The target is Rpo4, a subunit of the DNA-directed RNA polymerase of Asgard archaea.

Target sequence: MPKEIISEEEVTLPQVKKLLAQRSKEGELSFQQSITLEHASTFSRLAPAASTKLVDRLLKKYEVSRAQAVQIVNIAPTTVEELKSILDARSANLTDEQMIEIVDLVIKSRS

The site is mostly helical, with a few loop residues, and mixes hydrophobic and polar side chains. A 64-residue minibinder meets it with two helices.

Starting binder: MSKSKFSDEEKKEYKKEFREFMKELFKALRKLKKNGKEVSVKKRVRLDKLFNKNVPFLLYLAEN

A model of the two together, with the target as the first chain:
């Protein structure tokens, strides 16, 4: 929408990596874009399609915000302890069983 | 002006925030390269938060 900035939505690192790698084939990246690509390349843990599916799955099945879902994808925790550190004081009302399920989903989605 | 484009003041603020993000990123990359240590989840969470502060400006630059 012309009034809304698309950039208000959080973005996953696999998506950023894909977009900037594609853009680098079309011309030189700016300084900021190059640094952003290095960040996304260094810390991305999922393929772009897997990241999109995981965000959608998390939003659909659990009481997490989009910000939380994107952060889960970007960090890709492999233990409940790591997941809890992401969710901190903003924790949804997730049960221990749900947290185990989310970690399992992340592990299966990692590349 | 604030709807789809950034003022000169907003651009300056985003540049300042990007420098903070870059500083933290290079600290993490330096430790990763020098010592082979994985970057902690806590540090990656901080980097993700700093990164997301810059997303609005980064997408604006991509359109222009």
């Amino acid at each position: 929408m012309p009034k809304e900035i698309i950039s208000e939505e959080e973005v996953t690192l696999p998506q950023v990596k894909k977009l900037l790698a594609q853009r680098s084939k079309e011309g030189e990246l700016s300084f900021q874009q190059s640094i952003t690509l290095e960040h996304a390349s260094t810390f991305s843990r999922l393929a772009p399609a897997a990241s999109t599916k995981l965000v959608d799955r998390l939003l659909k099945k659990y009481e997490v915000s989009r910000a939380q879902a994107v952060q889960i994808v970007n960090i890709a925790p492999t233990t409940v302890e790591e997941l809890k550190s992401i969710l901190d004081a903003r924790s949804a009302n997730l049960t221990d069983e749900q947290m185990i399920e989310i970690v399992d989903l992340v592990i299966k989605s990692r590349s | 002006m604030s709807k789809s484009k950034f003022s000169d003041e907003e651009k300056k603020e985003y540049k300042k925030e990007f420098r903070e993000f870059m500083k933290e990123l290079f600290k993490a990359l330096r430790k990763l390269k020098k010592n082979g240590k994985e970057v902690s989840v806590k540090k990656r969470v901080r980097l993700d938060k700093l990164f997301n502060k810059n997303v609005p400006f980064l997408l604006y630059l991509a359109e222009n």

All the structures and binding outcomes here come from computation, and none has been measured. Each design is built from and compared with the best one so far, called the reference. Replacements are always in the binder.

## Design 1: positions 47, 49 and 62

Does the variant with Leu47→Pro, Lys49→Glu and Ala62→Gly improve binding to the target?

Prediction: No, it is a large regression, and the starting binder remains the reference.

In the reference, Leu47 packs against target Phe43, Ala62 makes a backbone hydrogen bond to target Arg23, and Lys49 only grazes the target. The variant cannot be placed reliably, so its contacts are unknown. All three positions lie in the second helix, and proline within a helix tends to break it, making Pro47 the likeliest culprit.

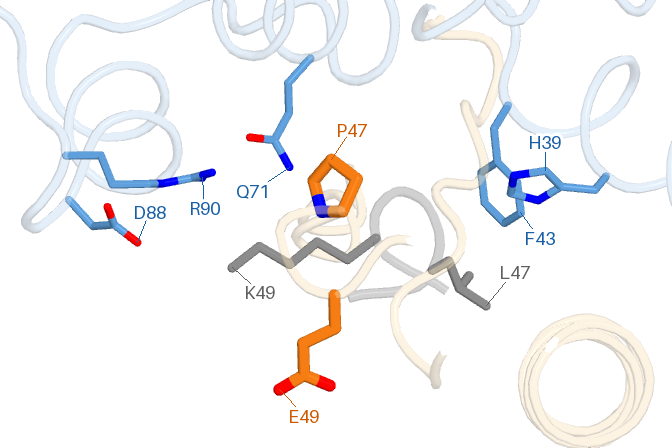
Leu47→Pro and Lys49→Glu laid onto the reference pose near target His39, Phe43 and Gln71, with old side chains gray, new ones orange and target residues blue. Dashes in these pictures mark polar contacts in a single prediction; the discussion ignores those that don't recur across predictions.

## Design 2: position 26

What is Phe26→Met likely to do to binding?

Prediction: Likely nothing, so the reference stays.

Phe26, in the first helix, rests on target Ile35, whereas the slimmer methionine only brushes Ile35 and Glu38. Elsewhere, binder Asp48 gains a hydrogen bond to target Gln71. Either the ring contributes little or that gain offsets its loss.

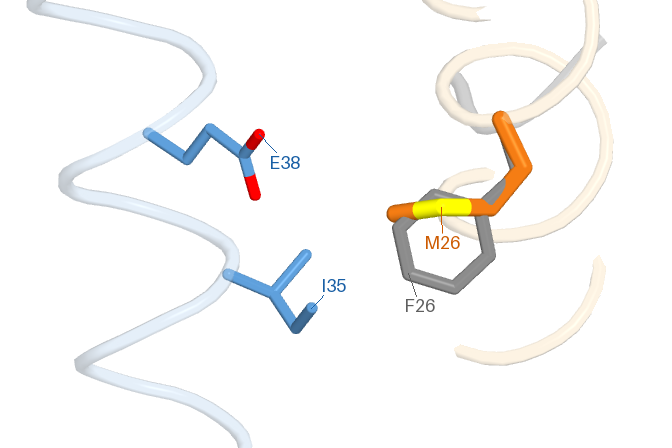
Phe26→Met beside target Ile35 and Glu38.

## Design 3: position 52

How does binding shift, if at all, with Asn52→Gln?

Prediction: It shifts upward, and this design becomes the reference.

Asn52, in the second helix, lies against target Glu10. Glutamine carries the same amide one carbon farther out and forms a hydrogen bond to the backbone of target Val11. Loops often leave backbone groups free to pair, and reaching this one probably explains the gain.

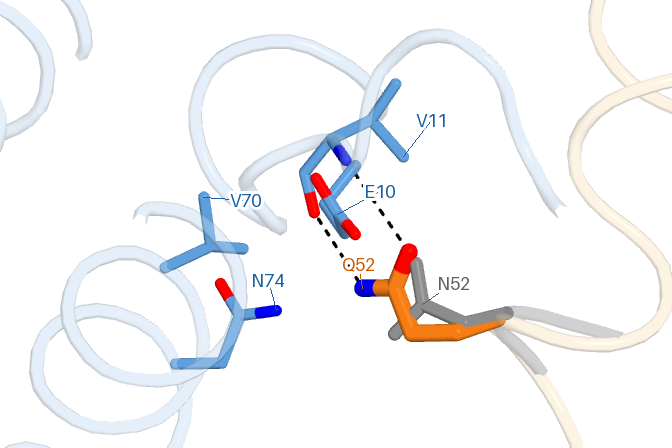
Asn52→Gln beside target Glu10 and Val11.

## Design 4: position 58

With Leu58→Gly, is binding tightened or loosened?

Prediction: Seemingly neither, and Leu58 is retained.

In the current reference, this second-helix leucine only skims target Thr36, and glycine makes similarly faint contacts nearby. Binder Leu59 gains packing on target Leu20, while binder Leu61 leaves target Gln32 and the hydrogen bond to target Arg23 disappears. The side chain at 58 appears to carry little of the load.

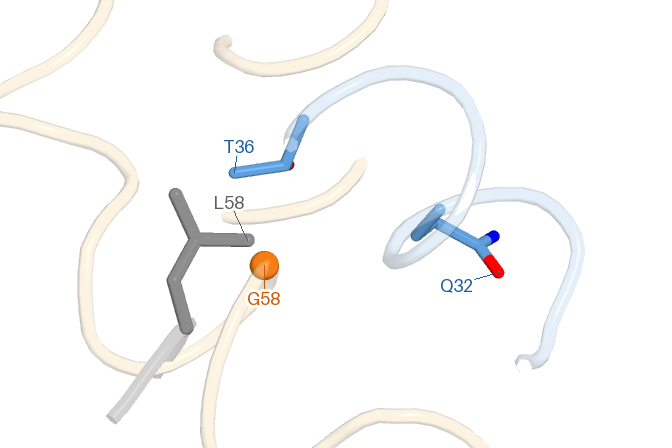
Leu58→Gly near target Gln32 and Thr36.

## Design 5: positions 17, 29 and 52

Would leaving out the variant with Glu17→Asp, Leu29→Lys and Gln52→Leu mean missing a better binder?

Prediction: No, binding declines, and the reference stands.

Leu52 packs on target Glu10 but has no amide to bond with the Val11 backbone. In the first helix, Lys29 gains a salt bridge to target Glu38 but gives up leucine's packing on target Thr42. Neither residue at 17 has a lasting target contact. The lost hydrogen bond is a plausible cause, given design 3, though Lys29 may share the blame.

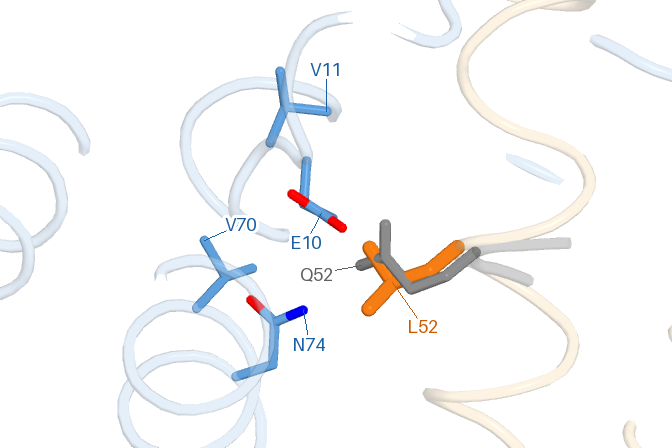
Gln52→Leu beside target Glu10 and Val11.

## Design 6: positions 10, 49 and 59

Do Glu10→Pro, Lys49→Glu and Leu59→Phe together improve binding?

Prediction: No, binding is neither better nor worse, and none is carried forward.

All three original residues make only glancing contacts. Pro10 loses a faint touch on target Ile5, Glu49 stays at the fringe of target Gln71, and Phe59 adds packing on target Ile6 without a net benefit. Since Glu49 is tolerated here, it is unlikely to explain design 1 by itself.

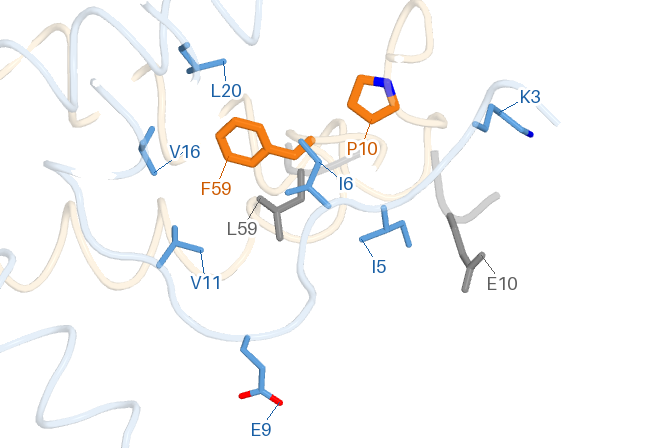
Leu59→Phe and Glu10→Pro near target Ile5, Ile6 and Val11.

## Design 7: positions 21, 44 and 48

What are Phe21→Tyr, Arg44→Phe and Asp48→Tyr likely to do to binding?

Prediction: Likely diminish it sharply, leaving the reference as it is.

Phe21 sits against target His39. In the second helix, Arg44 packs on target Phe43 and Ile75 and hydrogen-bonds to the Ile75 backbone, while Asp48 hydrogen-bonds to target Asn74. No dependable pose emerges for the variant. Exchanging two neighboring polar anchors for bulky rings may both remove bonds and crowd the interface, but the individual effects cannot be separated.

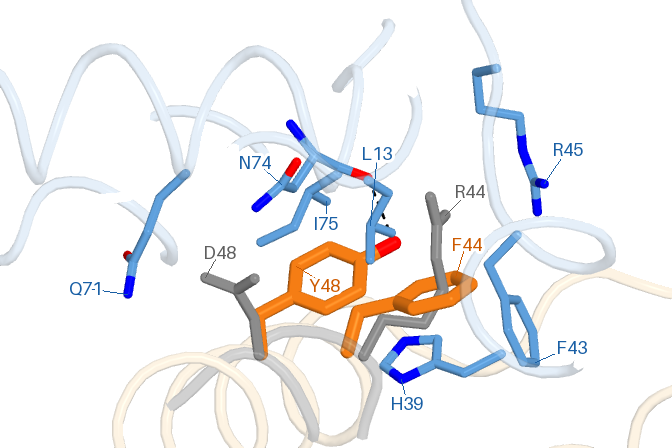
Asp48→Tyr and Arg44→Phe near target Phe43, Asn74 and Ile75.

## Design 8: positions 10, 44 and 61

Which way does binding move, if at all, with Glu10→Gln, Arg44→Trp and Leu61→Gln?

Prediction: It shifts far downward, and the reference is kept.

Trp44 still packs on target Phe43 and Ile75 and ends the proximity of like charges with target Arg45, but the backbone hydrogen bond is gone. Gln61 loses leucine's packing on target Gln32 and its backbone bond to Gln33, and Gln10 has no stable contact. The binder also moves, taking its Leu29 off target Glu38 and Thr42. Arginine's bond may be worth more than its charge costs, although position 61 could matter too.

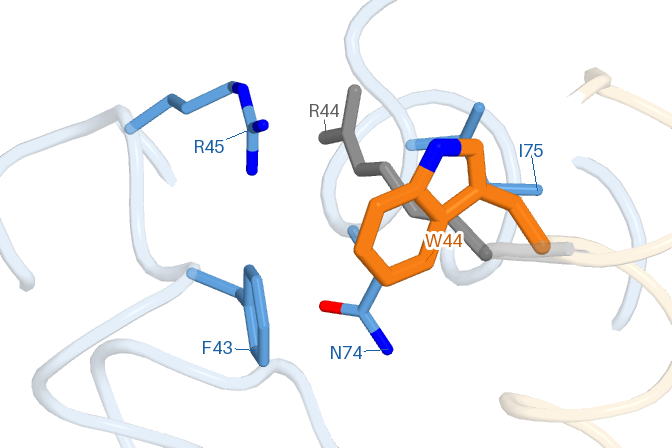
Arg44→Trp among target Phe43, Arg45 and Ile75.

## Design 9: positions 21, 41 and 45

With Phe21→Tyr, Val41→Ile and Val45→Ile, is binding tightened or loosened?

Prediction: Tightened, by the look of it, and all three enter the new reference.

Tyr21 keeps the ring against target His39 and adds a hydrogen bond to it. In the second helix, Val45 packs only on target Ile75, whereas the longer Ile45 also reaches Ser85 and Ile86. Ile41 keeps target Glu82 but loses Ile75. The new bond and the fuller hydrophobic packing are both plausible contributors. Tyr21's presence here also points to positions 44 and 48 as the trouble in design 7.

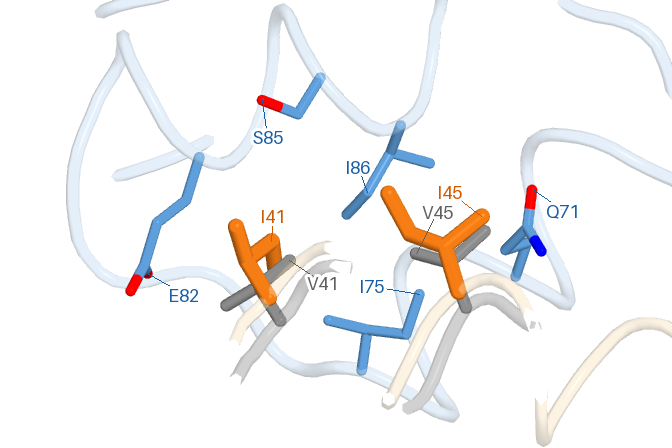
Val45→Ile and Val41→Ile near target Ile75, Glu82, Ser85 and Ile86.

## Design 10: position 25

Would passing over Leu25→Phe mean missing a better binder?

Prediction: No, it binds about the same, so Leu25 stays.

This first-helix leucine packs on target His39. Phenylalanine spreads onto Ile35, Glu38 and Phe43 as well, but binder Leu29 loses target Thr42. There seems to be room for a ring, though touching more residues brings no predicted advantage.

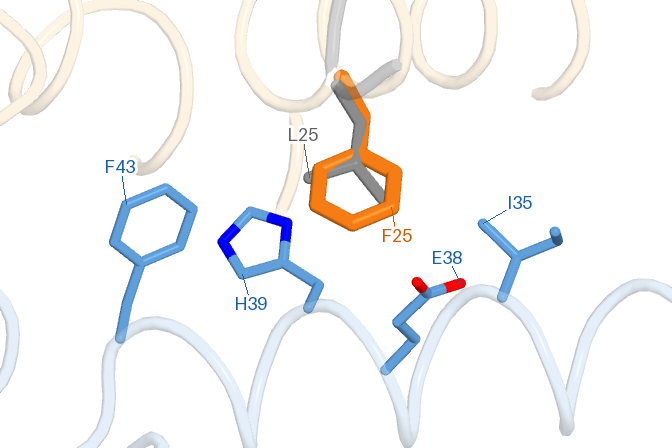
Leu25→Phe among target Ile35, Glu38, His39 and Phe43.

## Design 11: positions 56, 60 and 62

Does the variant with Pro56→Lys, Tyr60→Phe and Ala62→Met improve binding?

Prediction: No, binding is about level, and the reference is unchanged.

These positions, late in the second helix, start with only slight contacts. Lys56 now packs on target Ile6 and hydrogen-bonds to the Glu8 backbone, and Phe60 packs on target Glu4 and Ile6. Met62 reaches target Leu19, Leu20, Arg23 and Gln33, with a backbone bond to Arg23. Nearby contacts rearrange, but they do not explain why so many additions yield no gain.

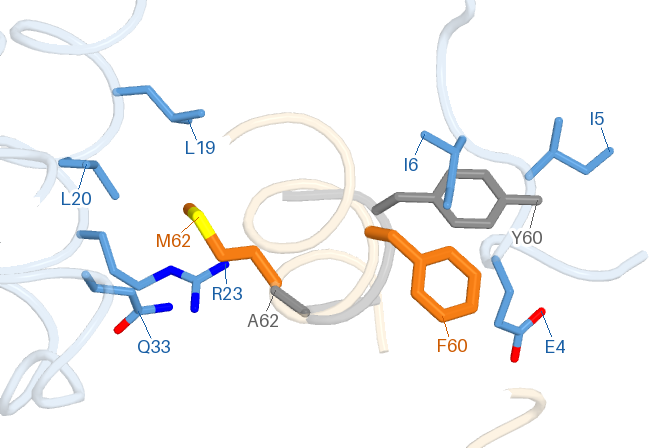
Ala62→Met and Tyr60→Phe near target Ile6, Leu19, Leu20 and Arg23.

## Design 12: positions 57, 60 and 62

What are Phe57→Leu, Tyr60→Phe and Ala62→Met likely to do to binding?

Prediction: Likely enhance it, making this design the reference.

Phe57 has no settled contact, while Leu57 packs on target Ile6. Met62 again covers target Leu19, Leu20, Arg23 and Gln33, a largely hydrophobic patch suited to a long, flexible side chain. Phe60 makes no persistent contact. Compared with design 11, this one has Leu57 and keeps Pro56, so Leu57 may help, Lys56 may have cancelled a benefit, or both.

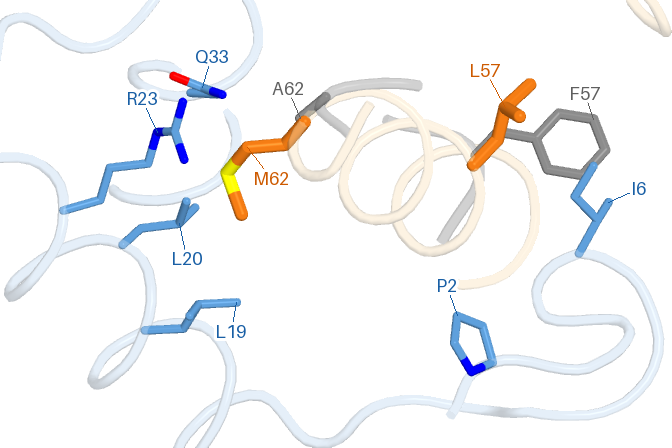
Ala62→Met and Phe57→Leu near target Ile6, Leu19, Leu20 and Arg23.

## Design 13: positions 19, 48 and 56

How does binding shift, if at all, with Arg19→Gly, Asp48→Asn and Pro56→Lys?

Prediction: It shifts downward, so the reference holds.

Asp48 hydrogen-bonds to target Gln71 and Asn74, but the neutral Asn48 keeps only Asn74. Pro56 now packs on target Val11, whereas Lys56 turns to Glu9, and binder Leu57 loses target Ile6. Position 19 has no regular contact either way, though glycine may weaken the first helix. Any of the three could contribute.

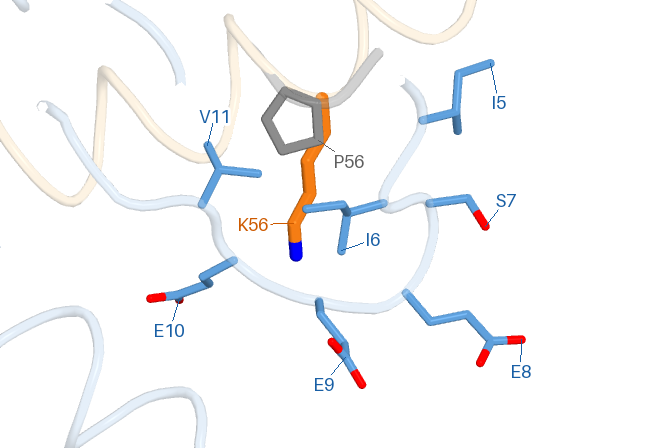
Pro56→Lys along the target stretch from Ile5 to Val11.

## Design 14: positions 18, 25 and 29

With Phe18→Ile, Leu25→Phe and Leu29→Gln, is binding tightened or loosened?

Prediction: Greatly loosened, by the look of it, and none is adopted.

Phe18 packs on target Gln32 and Ile35, contacts the shorter isoleucine does not hold. Gln29 trades leucine's packing on target Glu38, Thr42 and Phe43 for a hydrogen bond to Glu38. Phe25 spreads out as in design 10, where it was neutral, so the loss probably comes from positions 18 and 29.

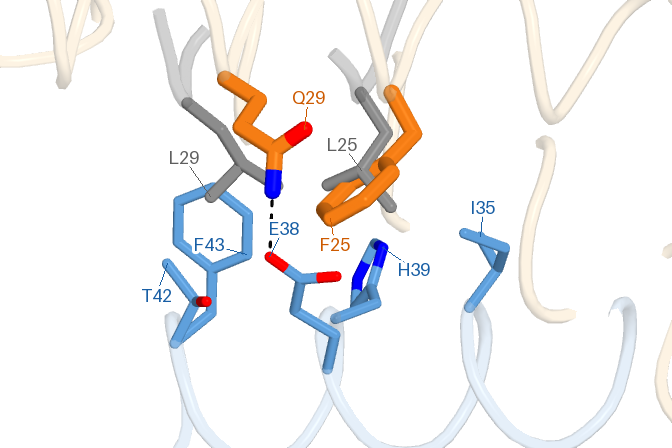
Leu25→Phe and Leu29→Gln near target Glu38, His39, Thr42 and Phe43.

## Design 15: positions 29, 56 and 61

Would setting aside the variant with Leu29→Gln, Pro56→Lys and Leu61→Glu mean missing a better binder?

Prediction: No, binding declines, and the reference remains.

Gln29 packs on and hydrogen-bonds to target Glu38 and Thr42 but misses Phe43. Lys56 gives up target Val11, and binder Leu57 again loses target Ile6. Glu61 merely grazes target Gln32, replacing a leucine with no lasting contact. Polar bonds at 29 may be a poor substitute for hydrophobic packing, though Lys56 is also a suspect.

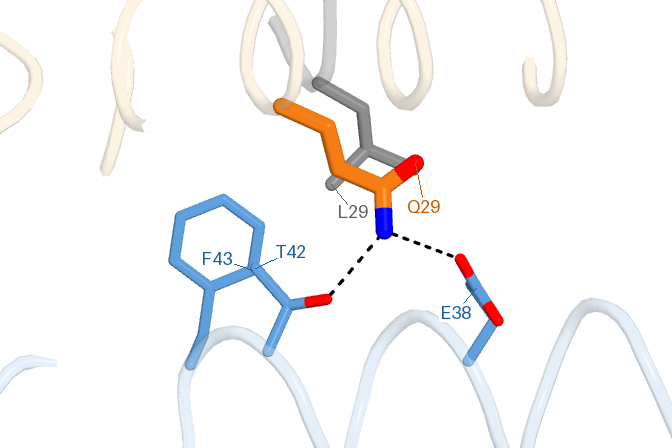
Leu29→Gln beside target Glu38, Thr42 and Phe43.

## Design 16: positions 44, 45 and 62

Do Arg44→Trp, Ile45→Val and Met62→Phe together improve binding?

Prediction: No, they give a regression and are not kept.

Trp44 preserves packing on target Phe43 and Ile75 but lacks arginine's backbone hydrogen bond, which in this reference goes to target Asn74. Val45 retains only target Ile86, and the rigid Phe62 only target Gln33. Each replacement sheds contacts, so the cost may be shared.

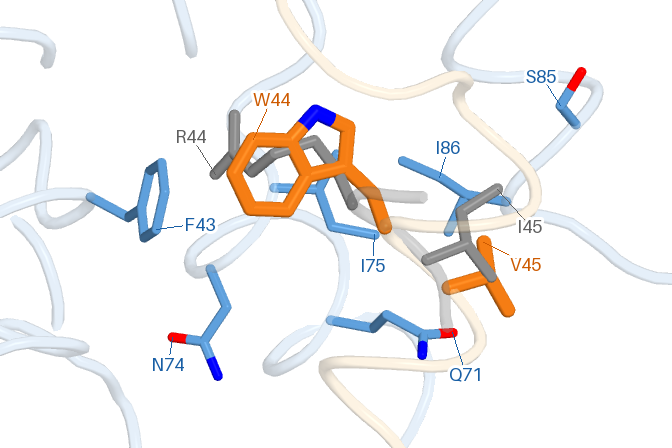
Ile45→Val and Arg44→Trp near target Phe43, Asn74, Ile75 and Ile86.

## What this target wants

Design 12 is the best overall, with a confidently modelled interface and far better predicted binding than the start. It carries Phe21→Tyr, Val41→Ile, Val45→Ile, Asn52→Gln, Phe57→Leu, Tyr60→Phe and Ala62→Met.

Final binder: MSKSKFSDEEKKEYKKEFREYMKELFKALRKLKKNGKEVSIKKRIRLDKLFQKNVPLLLFLMEN

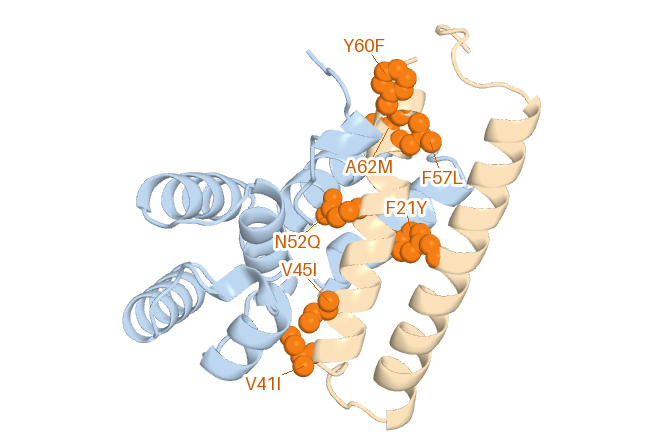
The final complex, with the target pale blue, the binder pale orange and side chains that differ from the start as orange spheres.

The predictions favor hydrophobic packing along both binder helices. In the first, that means Phe18 on target Gln32 and Ile35, and Leu29 on target Thr42 and Phe43. In the second, it means Ile45 on target Ile75 and Ile86, Leu57 on target Ile6, and a flexible Met62 on target Leu19 and Leu20. Binder Phe51, never replaced, lies centrally against target Val11, Leu13, Val16, Thr36 and His39.

They also favor well-placed polar groups: Gln52 reaching the target's Val11 backbone, Tyr21 bonding to target His39, Arg44 to the backbone around target Asn74, and Asp48 to target Gln71 and Asn74. Only the Gln52 gain is isolated by a single replacement, and the other preferences are inferred from combinations.

Positions 25, 26 and 58 tolerate the replacements tried, without predicted gain. The predictions argue against proline at 47, rings at 44 or 48, polar side chains at 29, lysine at 56, and shorter side chains at 18 or 45.